# A nanobody against a nuclear transport factor 2 family protein

Our target is a nuclear transport factor 2 family protein from Oscillospiraceae.

Target sequence: MHDILLAREKQFFVRVYTSDRSWLETVLHRDFLECGSSGRLFGREDTIQSLLALTGDRDITIYNYRCSALGPGCWLVNYMTGMGEDWYYRTSIWVGQAAPQLRFHQASRLVKRGMPTTY

Starting nanobody, numbered sequentially along the chain: EVQLAESGGGLVEPGGSLRLSCAASGRTFSSYIMGWGRQAPGKQRELVATISSGGSTGYVDSVKGRFTISRDNAKNTVYLQMNSLKPEDTAVYYCNAQRDEGFMLRPLSWGQGTQVTVSS

A model of the two together, with the target as the first chain:
Amino acid sequence: MHDILLAREKQFFVRVYTSDRSWLETVLHRDFLECGSSGRLFGREDTIQSLLALTGDRDITIYNYRCSALGPGCWLVNYMTGMGEDWYYRTSIWVGQAAPQLRFHQASRLVKRGMPTTY
Amino acid sequence: EVQLAESGGGLVEPGGSLRLSCAASGRTFSSYIMGWGRQAPGKQRELVATISSGGSTGYVDSVKGRFTISRDNAKNTVYLQMNSLKPEDTAVYYCNAQRDEGFMLRPLSWGQGTQVTVSS
């Protein structure tokens, strides 16, 4: 599951996947919620529409990826992304045994500038 | 928030070239996804070019090979080089800044626009 969910997180930054509504409907849980770095909340349909509207890849590298099982069919994913002075800590919750779906994602902008050395 | 100021628009003959510039204010310019949109008379605004913080570019098909987006992070400036201009490129061109909003991008601002007119 560790490597499968890493691949899923990467796919959300690549237009080949995010331009495919069928893929988005497959991987996003019906109750999906995202808390953005601005503190705004976005539901499943708002997220789908925004991802479909992207014009290019995000050019993002995932750092310090961790995947922890919280129970049967429940995984906690944590990682960082960033460049230069702006860095984000990300949390995802995936649910489902055979075909996990993304239930929750949050990106929080880190207060300390520059790439963190821990986590 | 970020403030954007476009310049470089004008009247040009078909086949000609123009270079648009967008000056941005703000300390975090290098982290923004920058872009150019355009709005022709009677049409919806369309995003035509984007450039990520890492320098990766994206273009709509109608401008691929003719337009080039670039950025100079030291000058807080983004550029659009427009070559082989066609009458269909006539529009107000707007600079755009977006920031990371999780899996999505959040538009921070648009500039005031600069007119590009391609006519013989």
């Amino acid at each position: 599951m560790h490597d499968i969910l890493l691949a899923r997180e990467k796919q959300f930054f690549v237009r080949v996947y995010t331009s495919d509504r069928s893929w988005l409907e497959t991987v996003l849980h019906r109750d999906f919620l995202e808390c953005g770095s601005s503190g705004r909340l976005f539901g499943r349909e708002d997220t789908i529409q925004s991802l479909l509207a992207l014009t290019g890849d995000r050019d993002i590298t995932i750092y310090n990826y961790r995947c922890s099982a919280l129970g049967p069919g429940c995984w906690l994913v944590n990682y960082m992304t960033g460049m230069g002075e702006d860095w984000y800590y990300r949390t995802s919750i995936w649910v489902g045994q055979a075909a996990p779906q993304l239930r929750f994602h949050q990106a929080s902008r880190l207060v300390k500038r520059g790439m963190p050395t821990t986590y | 928030e970020v403030q954007l100021a476009e310049s470089g628009g004008g009247l040009v003959e078909p086949g000609g070239s123009l270079r648009l510039s967008c000056a941005a204010s703000g300390r975090t310019f290098s982290s923004y996804i920058m872009g150019w949109g355009r709005q022709a008379p009677g049409k919806q605004r369309e995003l035509v070019a984007t450039i990520s913080s890492g320098g990766s570019t994206g273009y709509v098909d109608s401008v691929k090979g003719r337009f080039t987006i670039s950025r100079d992070n030291a000058k807080n400036t983004v550029y659009l080089q427009m070559n082989s201009l066609k009458p269909e490129d006539t529009a107000v061109y707007y600079c755009n800044a977006q920031r990371d909003e999780g899996f999505m991008l959040r538009p921070l601002s648009w500039g005031q626009g600069t007119q590009v007119t391609v006519s013989s």

Every structure and binding effect here comes from computation rather than measurement.

## CDR3 and CDR1

We begin with the binder mutation p.Asp100Gly, in CDR3. The predicted verdict: an equivalent binder. Asp100 forms salt bridges with the target's Arg58 and Arg90 and rests against its Tyr88. Glycine keeps only the backbone hydrogen bond to target Ser37. New contacts from the binder's Ile33 and Glu101 may compensate. The starting design remains our baseline.

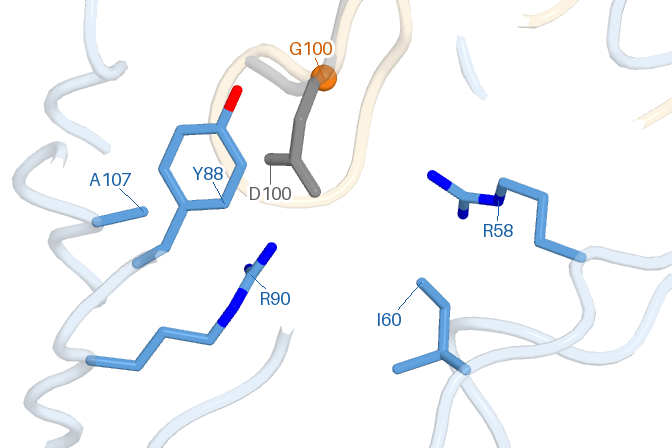
p.Asp100Gly near target Arg58, Tyr88 and Arg90, with the old side chain gray, the new one orange and target residues blue. Dashes in these pictures mark polar contacts in a single prediction; the text goes by what most predictions agree on, which may be fewer bonds.

There is reason to expect that p.Ser31Arg, in CDR1, makes binding stronger. Ser31 hydrogen-bonds to target Asp86, whereas the arginine loses that bond and sits near the target's like-charged Arg109, which hardly explains a gain. The benefit may be indirect: the binder's Arg99 leaves Arg109, and its Glu101 adds a backbone hydrogen bond with target Ser37. This mutant becomes the baseline.

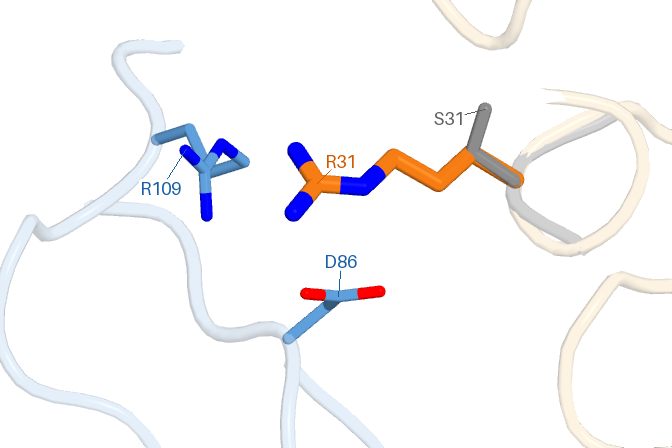
p.Ser31Arg with target Asp86 and Arg109, the old binder laid onto the new pose.

Swapping in p.Gly102Glu is predicted to leave a much weaker binder. Gly102, in CDR3, hydrogen-bonds through its backbone to target Arg58. With glutamate, no reliable pose emerges. Perhaps there is no room for a side chain, or the loop needs a bend that glycine makes easily.

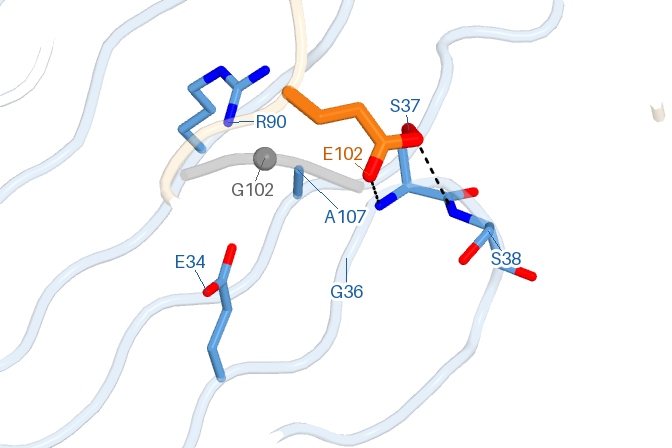
p.Gly102Glu with target Glu34, Ser37 and Arg90.

Next comes p.Glu101Ile with p.Gly102Arg. The computed verdict: a severely impaired binder. Glu101 hydrogen-bonds to the target's Ser37 and Ser38, which an isoleucine side chain cannot do, and the neighbouring glycine is gone too. The complex cannot be modelled with confidence, so we cannot divide the blame.

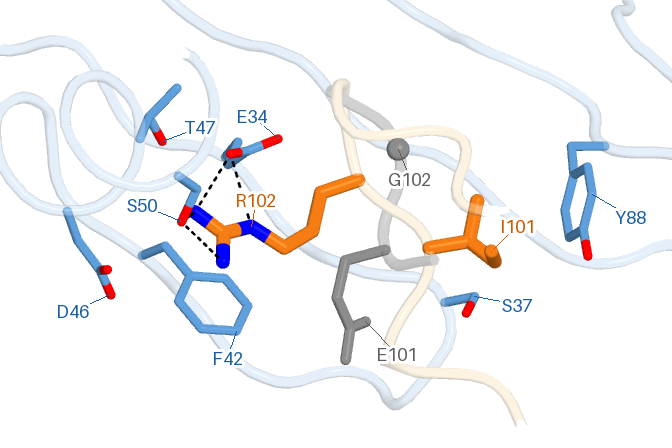
p.Glu101Ile and p.Gly102Arg with target Glu34, Ser37 and Phe42.

## Across the three loops

We can expect p.Ser30Arg in CDR1, together with p.Ser56Lys in CDR2, to strengthen binding. Ser30 has no lasting contact, while arginine forms a salt bridge with target Asp86. Ser56 only grazes the target's Asp59 and Met83, while lysine lies against Asp59, and the binder's Ser52 regains a hydrogen bond there. Long, positive side chains plausibly suit these acidic residues, though either mutation could be responsible. We carry both forward.

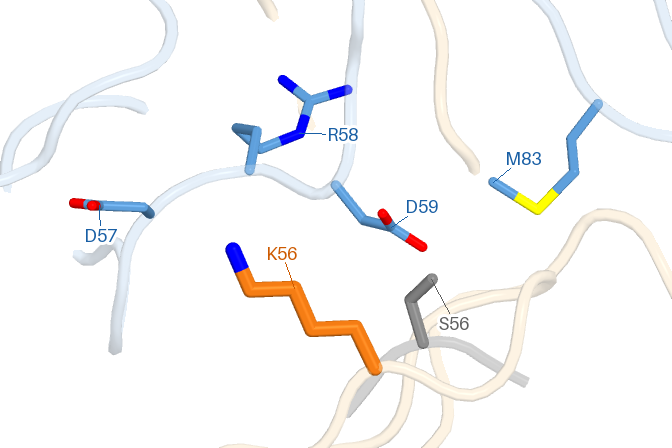
p.Ser56Lys with target Asp57, Asp59 and Met83.

Putting in p.Gly102Arg alone is predicted to weaken binding greatly. The glycine backbone now hydrogen-bonds to the target's Arg58 and Arg90, and arginine leaves no credible pose. Since both charges fare badly, I suspect size or backbone shape.

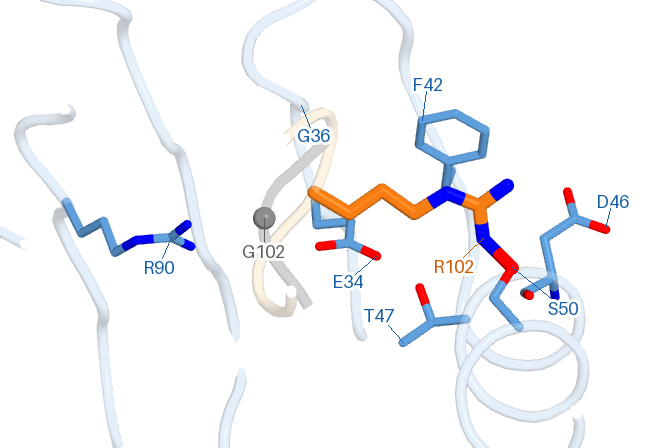
p.Gly102Arg with target Glu34, Phe42 and Arg90.

For p.Glu101Leu with p.Leu105Arg, both in CDR3, the predicted verdict is a much poorer binder. Leu101 still touches target Phe42 but gives up the hydrogen bonds to the target's Ser37 and Ser38. Arg105 keeps leucine's contacts with the target's Leu54 and Arg58, but puts positive charge beside that arginine. The binder's Asp100 and Gly102 also lose backbone bonds. Lost bonding and repulsion could both contribute.

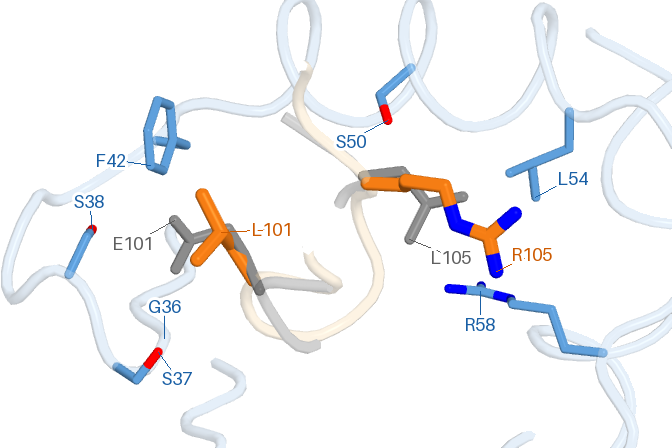
p.Glu101Leu and p.Leu105Arg with target Ser37, Ser38, Leu54 and Arg58.

There are grounds to expect stronger binding from p.Ser53Lys in CDR2 with p.Met104Ile in CDR3. Ser53 has no consistent partner, whereas lysine lies along target Met83 and forms a salt bridge with target Asp86. Isoleucine keeps methionine's contacts with the target's Glu34, Phe42, Asp46 and Ser50, and adds Thr47. Charge pairing, a snugger fit or both may help. This is our new baseline.

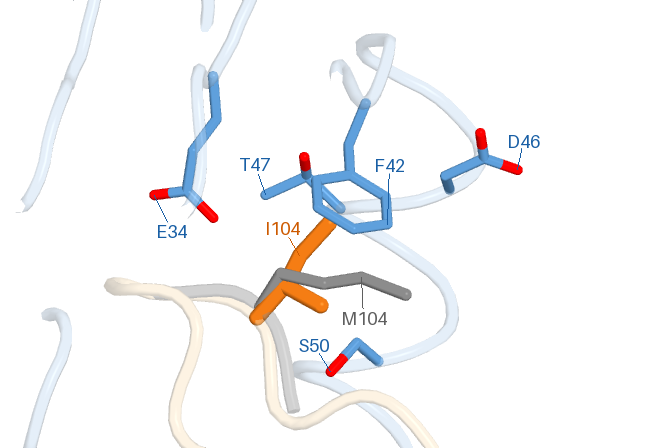
p.Met104Ile with target Phe42, Asp46, Thr47 and Ser50.

Swapping in p.Asp100Gln should, by prediction, leave a far weaker binder. Neutral glutamine keeps the backbone bond to target Ser37 but loses the salt bridges to the target's Arg58 and Arg90, and the binder's Ser52 lets go of target Asp59. Recall that glycine loses those bridges without a predicted cost, on the starting design. So charge is probably not the whole story: glutamine's bulk or the changed baseline may matter.

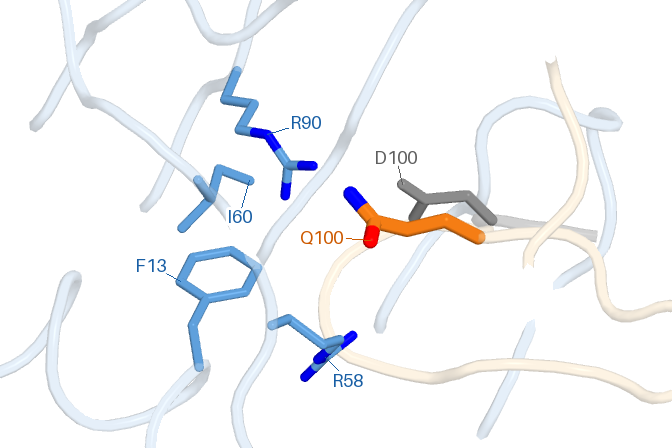
p.Asp100Gln with target Arg58, Ile60 and Arg90.

## CDR2 and the centre of CDR3

Now p.Tyr59Phe, in CDR2. The computed verdict: an equivalent binder. Both residues hydrogen-bond to target Thr55 backbone to backbone, so the tyrosine hydroxyl appears dispensable. The baseline stands.

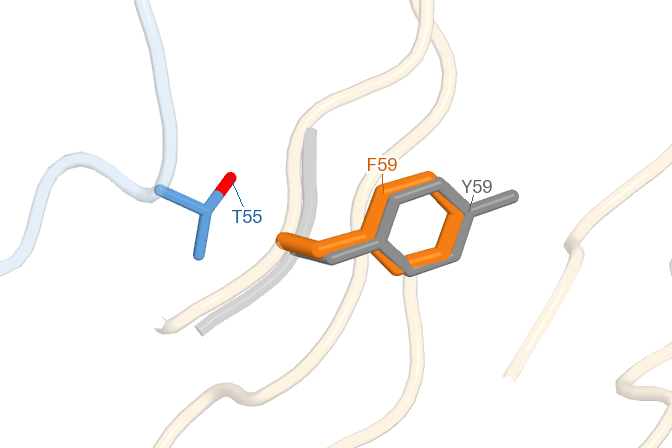
p.Tyr59Phe with target Thr55.

We have reason to expect much weaker binding from p.Gly58Thr with p.Asp100Gln. The binder's Gly58, in CDR2, only brushes target Thr55, while Asp100 pairs with the target's arginines. The mutant has no dependable pose. Glutamine already fares badly alone, so we learn little about threonine.

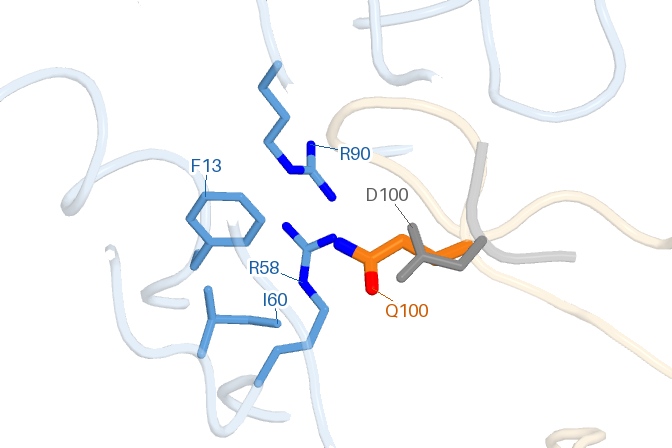
p.Asp100Gln with target Arg58, Ile60 and Arg90.

Introducing p.Asp100Gly with p.Phe103Gln is predicted to leave a far weaker binder. Phe103, in CDR3, nestles among the target's Phe12, Phe13, Leu102 and His105, a largely hydrophobic pocket ill suited to polar glutamine. The Asp100 side chain goes too, and no convincing pose remains. I suspect the lost ring, though Gly100 is tested alone only on the starting design.

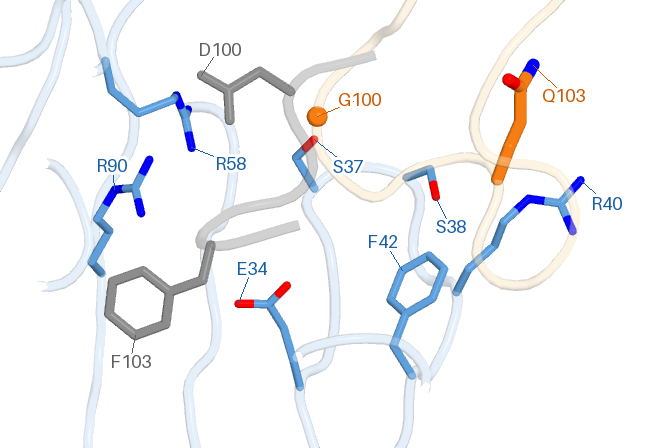
p.Phe103Gln and p.Asp100Gly with target Glu34, Phe42, Arg58 and Arg90, the mutant laid onto the earlier design's pose.

## CDR2 around Gly54

For p.Gly54Asp, the predicted verdict is a heavily impaired binder. Gly54 skims the target's Asp59 and Met83. Aspartate presses on Met83 and brings negative charge close to Asp59. The binder's Ser52 loses its hydrogen bond to Asp59, and its Thr50 stops packing against target Thr55. Repulsion may contribute, but so may simply adding a side chain.

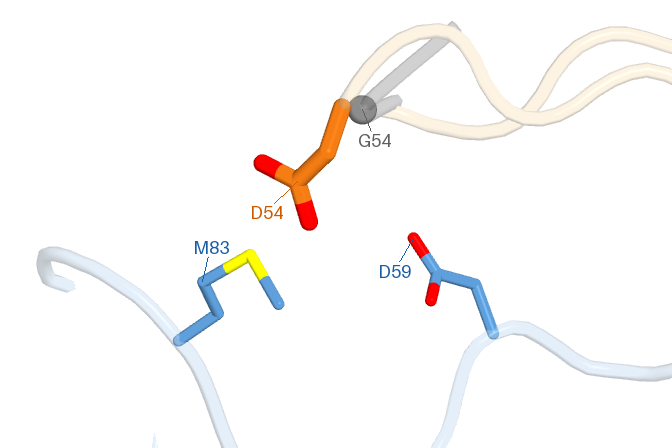
p.Gly54Asp with target Asp59 and Met83.

There is reason to expect that p.Gly54Met with p.Lys56Tyr makes binding much weaker. Methionine rests on target Met83. Tyrosine hydrogen-bonds to target Asp59, but gives up lysine's charge and its contact with target Asp57. Again the binder's Ser52 loses Asp59, so the new contacts may come at the price of displacing the loop.

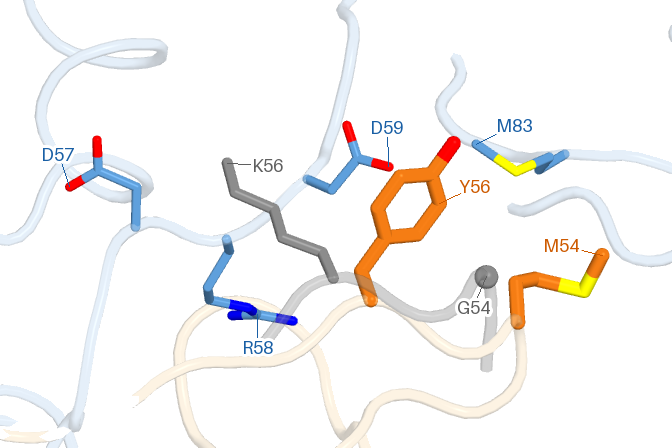
p.Lys56Tyr and p.Gly54Met with target Asp57, Asp59 and Met83.

Swapping in p.Gly54Ile and p.Gly58Thr is also computed to leave a far weaker binder. Where the glycines make only glancing contact, isoleucine meets target Met83 and threonine hydrogen-bonds to target Thr55. Yet the binder's Thr50 and Ser52 lose their hydrogen bonds. Each Gly54 replacement coincides with loss of the Ser52 bond, suggesting that the loop needs glycine to sit properly, though only aspartate is tested alone.

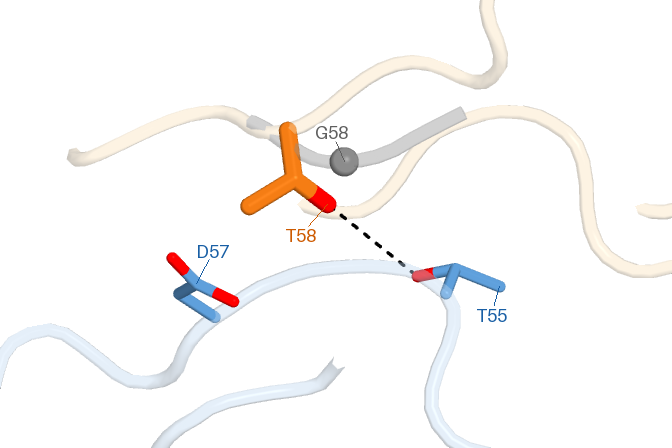
p.Gly58Thr with target Thr55 and Asp57.

## The flanks of CDR3

Consider p.Arg106Trp. The predicted verdict: an equivalent binder. Both side chains lie against the target's Arg40 and Phe42. Tryptophan removes the like-charge pairing with Arg40 to no clear benefit, so this position seems tolerant. We keep arginine.

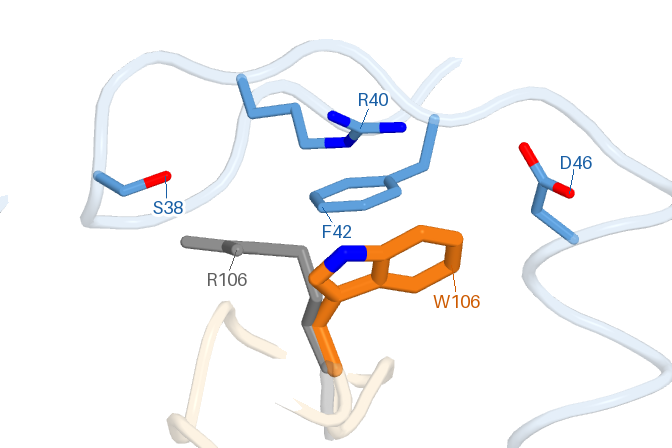
p.Arg106Trp with target Arg40 and Phe42.

We can expect p.Asp100Arg with p.Leu105Thr to make binding far weaker. Arginine reverses the charge facing the target's Arg58 and Arg90, and threonine shortens the side chain that covers the target's Leu54 and Arg58. No trustworthy pose results, and either mutation could be the cause.

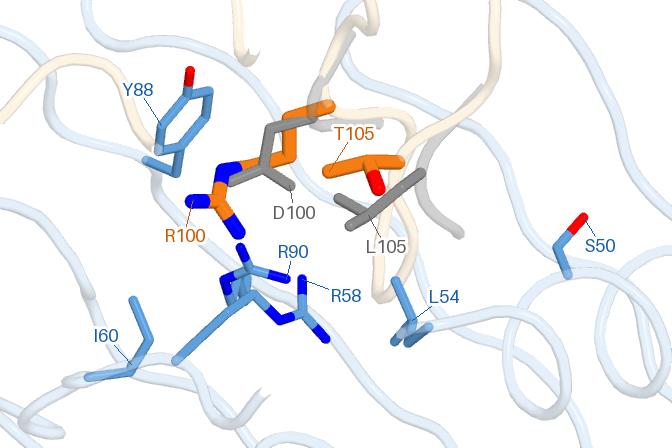
p.Asp100Arg and p.Leu105Thr with target Leu54, Arg58 and Arg90.

## What this target wants

The best design carries p.Ser30Arg, p.Ser31Arg, p.Ser53Lys, p.Ser56Lys and p.Met104Ile. It is predicted to bind far better than the start, with moderate confidence in the modelled interface.

Final sequence: EVQLAESGGGLVEPGGSLRLSCAASGRTFRRYIMGWGRQAPGKQRELVATISKGGKTGYVDSVKGRFTISRDNAKNTVYLQMNSLKPEDTAVYYCNAQRDEGFILRPLSWGQGTQVTVSS

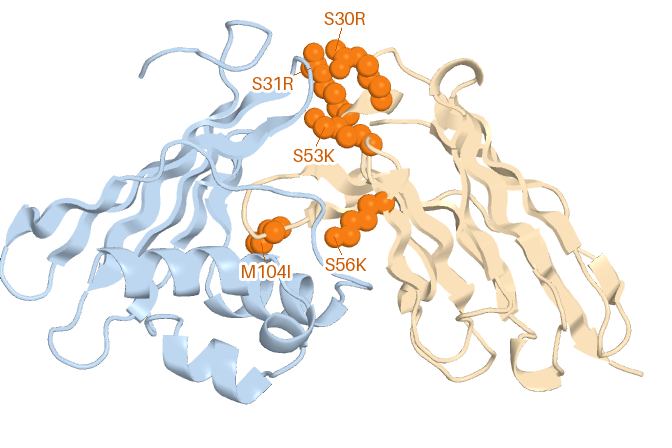
The final complex, with the target pale blue, the binder pale orange and side chains that differ from the start as orange spheres.

The predictions favor long, positive side chains in CDR1 and CDR2, facing the target's acidic residues. In the final model, Arg31 and Lys53 form salt bridges with target Asp86, while Arg30 no longer shows a steady contact. Lys56 lies against the target's Asp57 and Asp59, and the small hydroxyl-bearing Thr50 and Ser52 hydrogen-bond to its Thr55 and Asp59.

In CDR3, they favor Asp100 facing the target's arginines, Glu101 bonding to its Ser37 and Ser38, an aromatic Phe103 in the hydrophobic pocket, and nonpolar side chains at 104 and 105. Support for positions 101 and 103 to 105 comes from contacts and paired mutations only. Binder positions 59 and 106 each accept the aromatic substitute tried.

What the predictions disfavor is replacing the binder's Gly54 or Gly102, putting glutamine at 100, and mutants that bring like charges toward the target's Arg58, Arg90 or Asp59.